# Nanobody changes against a thioredoxin-like fold protein

The target is a bacterial thioredoxin-like fold domain-containing protein.

Target sequence: MPDILKLINKNYPGKRCKINMAAAEEAAKIYSFVVETIPKKDAGPGAKAPAVYLNDKLLAETGGLRNGKVTHEELVKELAEANVPKKSAGRSSCAVFLDD

Starting nanobody, numbered sequentially along the chain: QVQLQESGGGLVQAGGSLRLSCAASGGTDFILVMGWFRQAPGKEREFVAASQWFFGDTYYADSVRGRFTISRDNAKNTVYLEMNSLKPEDTAVYYCAASRTTTDVERFIRGPDFWGQGTQVTVSS

Predicted complex (target, then binder):
């Protein structure tokens, strides 16, 4: 079963949503996990956005923990503490020059 | 919301090549997976290739591995499918598809969030 990083984003993502996505993108170079995004409108009543969860553990929430954003360093620490596996040595089939 | 527009389809002889493009427009959220499916006459739509948001990790159906190459330009929200060594069995309508909700390719294969209109590829023998 994969590890899931869940991002609750504002309906029109702003600076903190972009910070969280960038941290997730950078961490994905090292760790094996799935990113799921949910806009605030679909996250249920009382949902805060931005918010970040790892396997249902709250990592950041607007108005609370880390004020809804994670740095790359914070996310990597959480992934390591949760024993999220690192990516295998190989990437996809032509990984040497993958660039987006 | 998200709109996907394919181009590049056509008629080609066996052994030939085609390049498909799919441009995504609309929406304010990130696109996490883009890819291609195809449907031959009388058959179910089947997965062809996918490109994941992060690092462009790529995935291919066994029937096209080594012959088709997917690539993605995230700045343009565009995915490409280079199809080489085409066979008559590759004749199908090719559909672009996208997901905004997950980077999980297995979930993308089971049900993408958005579909294009399709572009016909015909490979003559």
């Amino acid at each position: 079963m994969p590890d899931i990083l869940k991002l609750i984003n504002k309906n029109y993502p702003g600076k903190r949503c972009k910070i969280n996505m960038a941290a997730a993108e950078e961490a994905a170079k090292i760790y094996s996990f799935v990113v799921e995004t949910i806009p605030k409108k679909d996250a249920g009543p009382g949902a805060k956005a931005p918010a970040v969860y790892l396997n249902d553990k709250l990592l950041a929430e607007t108005g609370g923990l880390r004020n809804g954003k994670v740095t790359h360093e914070e996310l990597v620490k959480e992934l390591a503490e949760a024993n999220v596996p690192k990516k295998s040595a190989g990437r996809s089939s032509c990984a040497v020059f993958l660039d987006d | 919301q998200v709109q996907l527009q394919e181009s590049g389809g056509g008629l080609v002889q066996a052994g030939g090549s085609l390049r498909l493009s799919c441009a995504a427009s609309g929406g304010t959220d990130f696109i996490l997976v883009m890819g291609w499916f195809r449907q031959a006459p009388g058959k179910e739509r089947e997965f062809v290739a996918a490109s994941q948001w992060f690092f462009g990790d790529t995935y291919y159906a066994d029937s096209v591995r080594g012959r088709f190459t997917i690539s993605r330009d995230n700045a343009k929200n565009t995915v490409y499918l280079e199809m080489n060594s085409l066979k008559p069995e590759d004749t199908a309508v090719y559909y672009c598809a996208a997901s905004r909700t997950t980077t999980d390719v297995e979930r993308f294969i089971r049900g993408p969030d958005f579909w294009g209109q399709g572009t016909q590829v015909t490979v003559s023998s």

All structures and outcomes here are computed predictions, untested by experiment.

## Candidate 1

Problem: The binder's F54 (CDR2) rests against target A24, E25, A28 and V35, and R100 (CDR3) hydrogen-bonds to target T37 through backbone. What is expected of F54L+R100G relative to the incumbent, the best design so far?

Solution: Binding is likely impaired. The complex cannot be placed reliably. Leucine may cover less surface, or glycine may loosen CDR3.

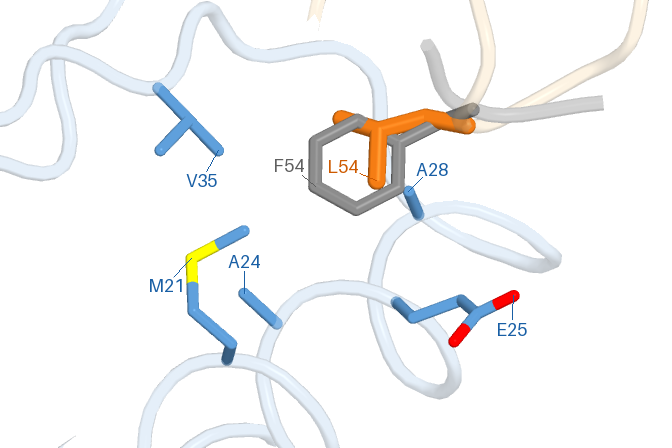
F54L beside target A24, E25, A28 and V35, with the old side chain gray, the new one orange and target residues blue. Only one of the repeated predictions is pictured each time, with dashes for its possible hydrogen bonds; the text goes by what most predictions agree on, which may be fewer bonds.

## Candidate 2

Problem: The binder's F30 (CDR1) contacts target P13 and M21, and D104 (CDR3) contacts target V34. Does F30Y+D104T improve affinity?

Solution: No, predicted affinity drops sharply. No dependable pose emerges, so either change could be responsible.

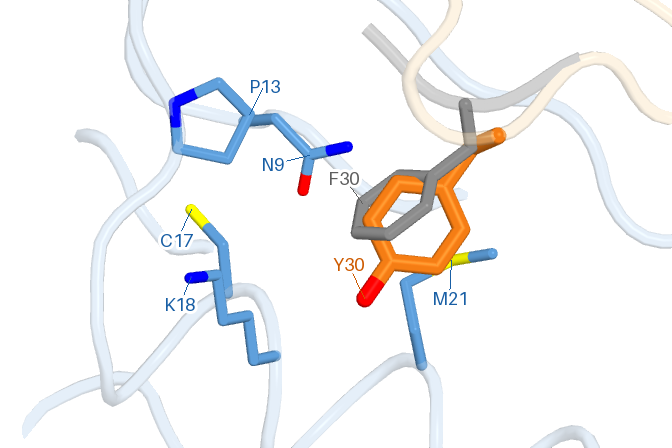
F30Y overlaid on the earlier pose, near target P13 and M21.

## Candidate 3

Problem: The binder's T101 (CDR3) pairs backbones with target T37, while F30 meets target P13 and M21. Is F30Y+T101S stronger, weaker or unchanged?

Solution: A weaker binder is predicted, with an uncertain pose. Tyrosine's hydroxyl may suit that nonpolar patch poorly, or serine may support an extended backbone less well.

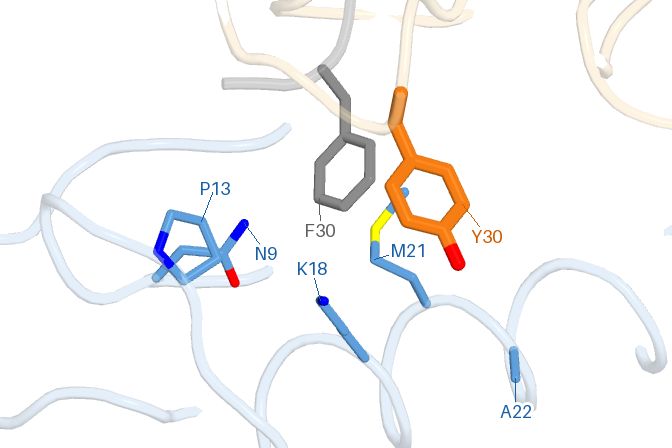
F30Y near target P13, K18 and M21.

## Candidate 4

Problem: The binder's F54 lies against the target's A24–A28 helix segment and V35, R100 bonds to target T37, and D113 (CDR3) has no steady partner. How should F54M+R100T+D113N compare?

Solution: Binding is likely improved, making this the incumbent. The pose shifts: M54 contacts target M21, A24, E25 and V35, and F30 gains target C17. T100 keeps the backbone bond, and N113 stays unengaged. Flexible methionine may fit better between helix and strand, though no change is isolated.

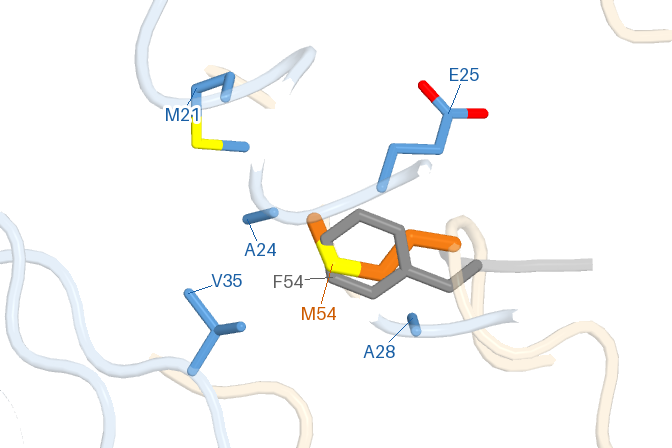
F54M among target M21, A24, E25, A28 and V35.

## Candidate 5

Problem: The binder's D57 (CDR2) grazes target K87. In CDR3, T103 hydrogen-bonds to and rests against target V35, and R107 forms a salt bridge with target E36. Does D57H+T103L+R107Y improve affinity?

Solution: No, modelled affinity falls steeply, and the docking is unreliable. Leucine lacks threonine's hydroxyl and tyrosine lacks arginine's charge, so lost polar pairing is plausible.

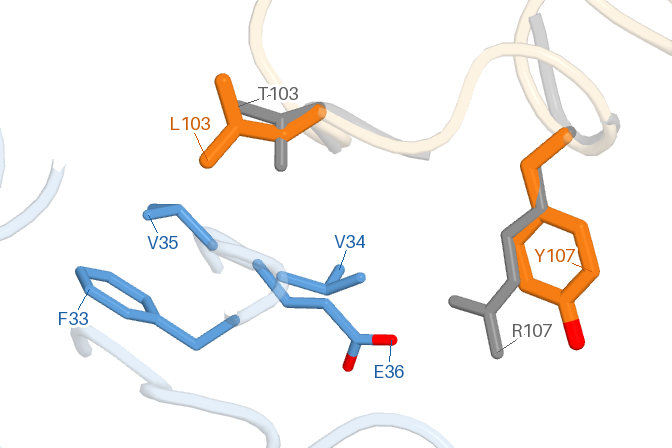
T103L and R107Y overlaid on the earlier pose, beside target V34, V35 and E36.

## Candidate 6

Problem: The binder's Y59 (CDR2) brushes target S93, and T101 pairs with target T37. Is Y59V+T101N stronger, weaker or unchanged?

Solution: A much weaker binder is predicted. N101 keeps the backbone pairing, but V59 has no steady contact, the pose moves, and F30 loses target C17. Either original side chain may help orient the binder.

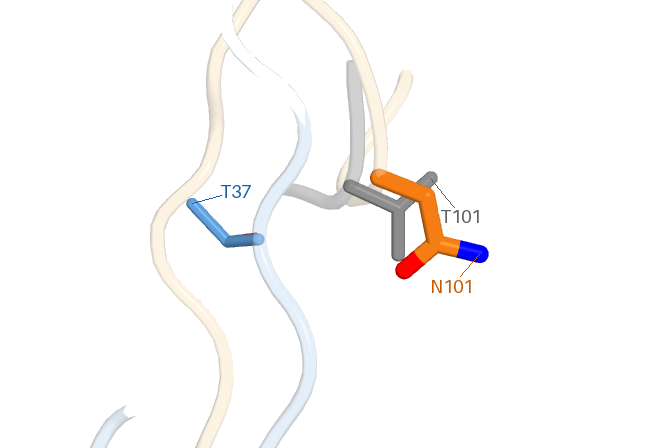
T101N beside target T37.

## Candidate 7

Problem: The binder's F30 now contacts target P13, C17, K18 and M21, while Q52 (CDR2) has no steady partner. How should F30Y+Q52N compare?

Solution: Binding is likely impaired. Y30 retains only P13 and M21, N52 remains unengaged, and the binder's T28 loses target Y12. The hydroxyl may keep CDR1 from settling closely.

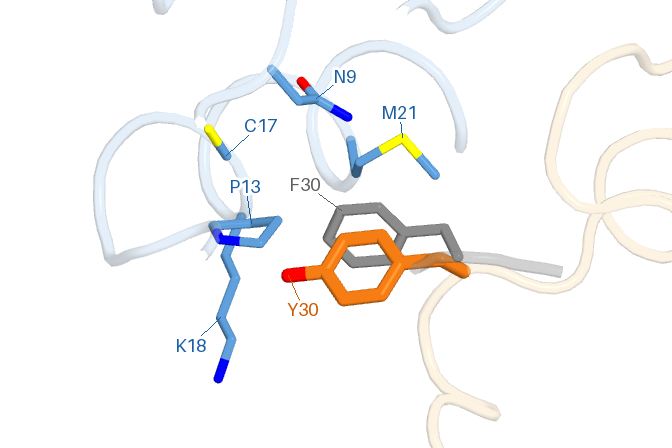
F30Y near target P13, C17, K18 and M21.

## Candidate 8

Problem: The binder's F30 occupies that same patch, and D57 lightly touches target K87. Does F30Y+D57E improve affinity?

Solution: No, predicted affinity drops. E57 only skims target K87 and R91, and Y30 again loses C17 and K18. The repeat casts suspicion on tyrosine, although it is never tested alone.

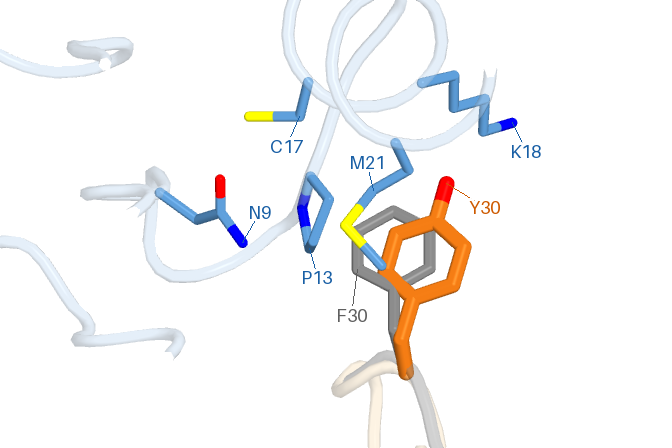
F30Y beside target P13, C17, K18 and M21.

## Candidate 9

Problem: The binder's F55 (CDR2) contacts target A28, and T102 (CDR3) skims target V34, V35 and E36. Is F55P+T102S stronger, weaker or unchanged?

Solution: A stronger binder is predicted, and it becomes the incumbent. The pose shifts, yet both positions keep their partners, so the contacts do not explain the gain. Proline may stiffen CDR2 in a useful shape.

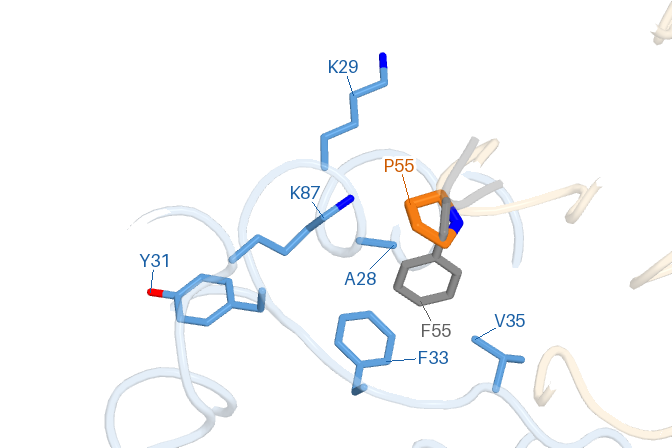
F55P near target A28, K29 and K87.

## Candidate 10

Problem: The binder's D29 (CDR1) has no steady partner, P55 contacts target A28, and T100 bonds to target T37. How should D29S+P55F+T100R compare?

Solution: Binding is likely much impaired. F55 reaches target E25, A28 and V35, R100 keeps the backbone bond, and S29 stays unengaged. However, the binder's T28 loses its bond to target N11, and T103 its side-on contact with V35. Local bulk may unseat other loops.

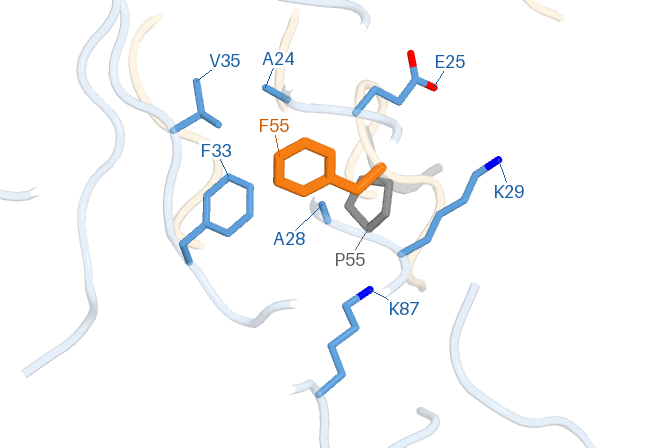
P55F near target E25, A28 and V35.

## Candidate 11

Problem: The binder's P55 meets target A28, and D57 currently forms a salt bridge with target K87. Does P55A+D57G improve affinity?

Solution: No, computed affinity drops sharply. A55 makes a backbone hydrogen bond to K87, but G57 holds nothing steadily. Losing the charge pair and loosening CDR2 may both cost.

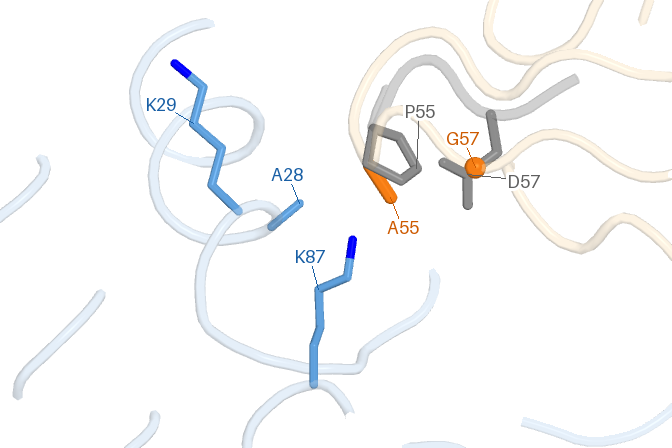
P55A and D57G near target A28, K29 and K87.

## Candidate 12

Problem: The binder's F30 contacts target P13, K18 and M21, P55 meets target A28, and T101 pairs with target T37. Is F30G+P55I+T101V stronger, weaker or unchanged?

Solution: A far weaker binder is predicted. I55 contacts target K29 instead, V101 keeps its pairing, and Y59 gains target S93. G30 has no steady contact, and T28 loses target N11 and Y12, suggesting that the ring anchors CDR1.

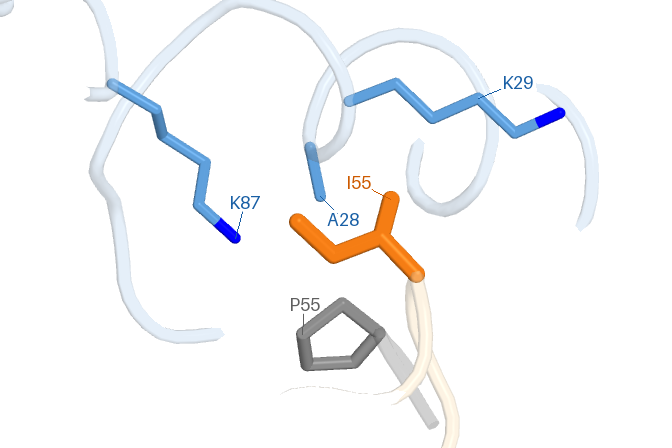
P55I near target A28, K29 and K87.

## Candidate 13

Problem: The binder's L32 (CDR1) grazes target M21, V35 and T37, M54 contacts target A24, E25 and V35, and P55 meets target A28. How should L32R+M54K+P55S compare?

Solution: Binding is likely much impaired, with no trustworthy pose. Burying positive charges against a largely nonpolar surface may be costly, despite nearby E25.

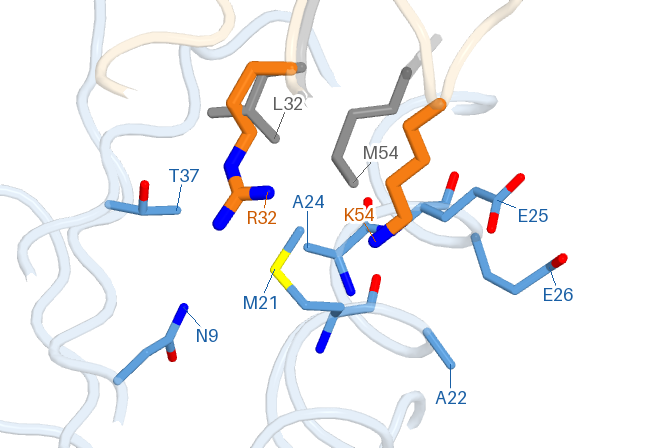
M54K and L32R overlaid on the earlier pose, near target M21, A24, E25 and T37.

## Candidate 14

Problem: The binder's T101 pairs with target T37, and S102 brushes target V34, V35 and E36. Does T101V+S102H improve affinity?

Solution: No, predicted affinity falls steeply, and the placement is uncertain. Histidine may crowd the paired strands, while valine removes a possibly useful hydroxyl.

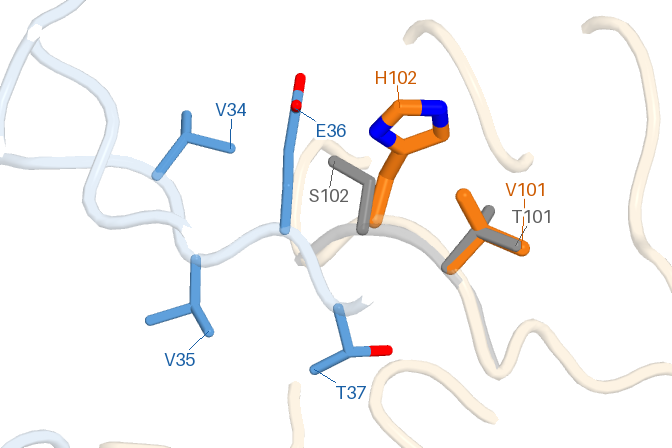
S102H and T101V overlaid on the earlier pose, along target V34 to T37.

## Candidate 15

Problem: The binder's F30 and L32 both border target M21, and R107 pairs with target E36. Is F30Y+L32I+R107F stronger, weaker or unchanged?

Solution: A much weaker binder is predicted, without a reliable pose. Phenylalanine cannot form the salt bridge, but the CDR1 changes could also contribute.

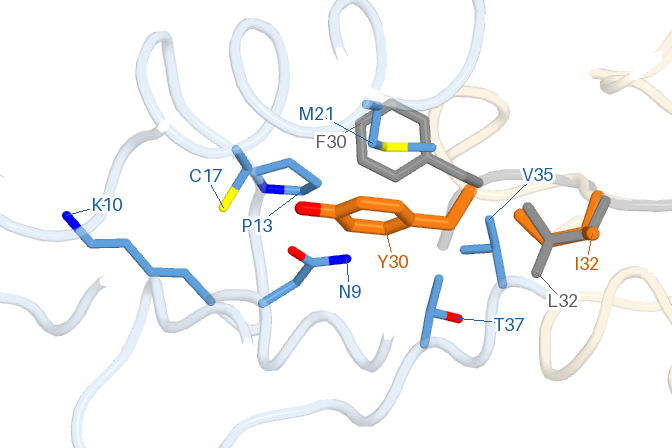
F30Y and L32I near target P13, C17, M21 and V35.

## Candidate 16

Problem: The binder's F30 contacts target P13, K18 and M21, S102 skims the target's V34–E36 strand, and D104 meets target V34. How should F30W+S102D+D104N compare?

Solution: Binding is likely much impaired, and the docking is unresolved. Tryptophan may be oversized, and aspartate at 102 may repel target E36.

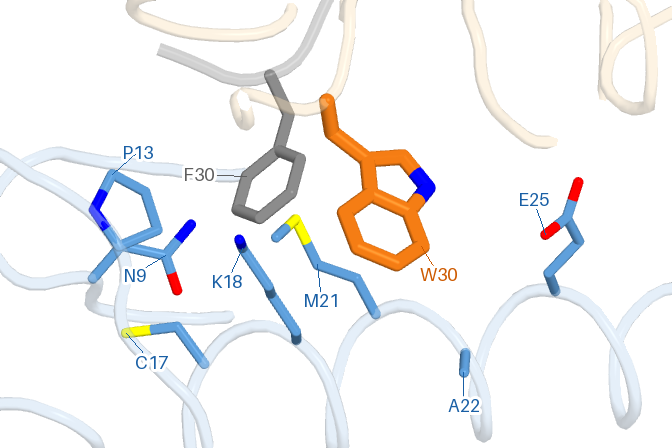
F30W near target P13, K18 and M21.

## Candidate 17

Problem: The binder's F30 covers target P13, K18 and M21, while S102 and D104 flank target V34. Does F30A+S102M+D104G improve affinity?

Solution: No, expected affinity drops sharply, and no credible pose appears. Alanine probably leaves the patch uncovered, while the other changes may disturb CDR3.

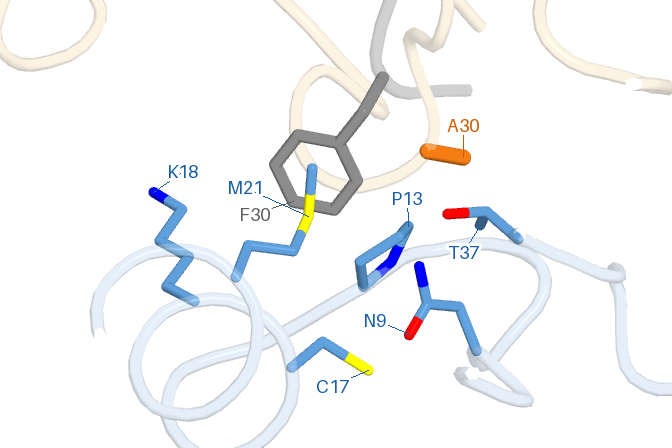
F30A near target P13, K18 and M21.

## Candidate 18

Problem: The binder's P55 meets target A28, and S102 lightly touches target V34, V35 and E36. Is P55H+S102M stronger, weaker or unchanged?

Solution: A far weaker binder is predicted, with its placement in doubt. Both side chains grow at positions that may prefer compact residues.

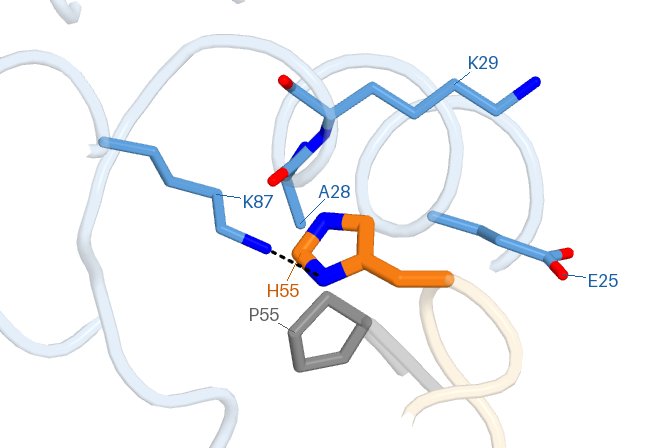
P55H near target E25, A28, K29 and K87.

## Candidate 19

Problem: The binder's S102 skims the target's V34–E36 strand, and E106 (CDR3) has no steady partner. How should S102T+E106M compare?

Solution: Binding is likely improved, and this becomes the incumbent. T102 keeps the same light contacts, while M106 reaches target L98. The binder's D57 gives up its salt bridge with target K87, D57 and T58 hydrogen-bond to target C94's backbone, and W53 bonds to target E25. Replacing a charge with a nonpolar chain plausibly helps recruit the C94–L98 strand, though the changes are not separated.

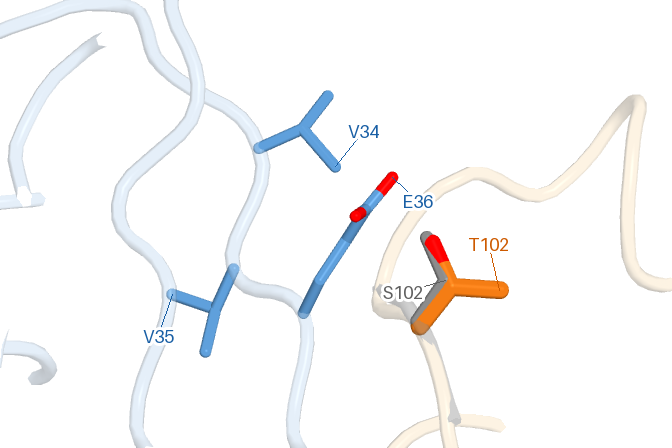
S102T beside target V34, V35 and E36.

## What this target wants

Candidate 19 is the best design, with a confidently modelled interface and far better predicted binding than the start. It carries F54M+F55P+R100T+E106M+D113N, with position 102 back to threonine.

Final sequence: QVQLQESGGGLVQAGGSLRLSCAASGGTDFILVMGWFRQAPGKEREFVAASQWMPGDTYYADSVRGRFTISRDNAKNTVYLEMNSLKPEDTAVYYCAASTTTTDVMRFIRGPNFWGQGTQVTVSS

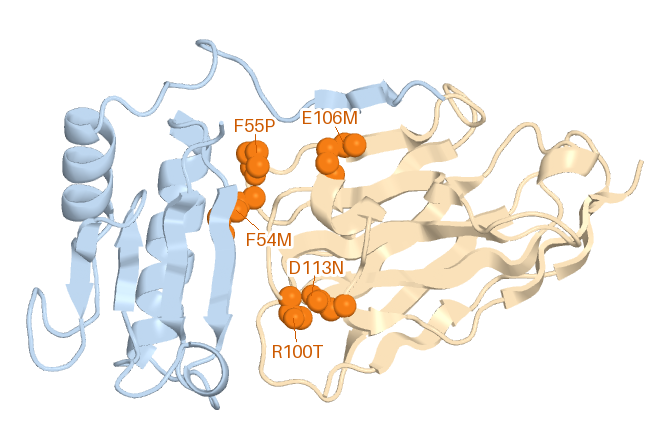
The final complex, with the target pale blue, the binder pale orange and side chains that differ from the start as orange spheres.

Because changes come in groups, preferences at single positions remain inferences. Along the target's helix, the predictions favor nonpolar cover: the binder's F30 on P13, C17, K18 and M21, W53 on M21 and E25, flexible M54 between helix and V35, and compact P55 on A28. The binder's T28 adds contacts with target N11 and Y12.

On the target's V34–T37 strand, they favor backbone pairing through threonines at binder positions 100, 101 and 103, with small serine or threonine at 102 and D104 against V34. On the C94–L98 strand, the binder's T58, Y60 and D62 pair backbones, while hydrophobic F47, Y59 and M106 cover L98. An acidic residue at 57 pairs with nearby target R91.

The predictions argue against replacing F30, even with tyrosine, and against positive charges at 32 and 54, bulk at 55 or 102, and glycine at these contact positions. Candidates replacing T101 or R107 also fare worse, although R107's salt bridge with target E36 is not among the final contacts.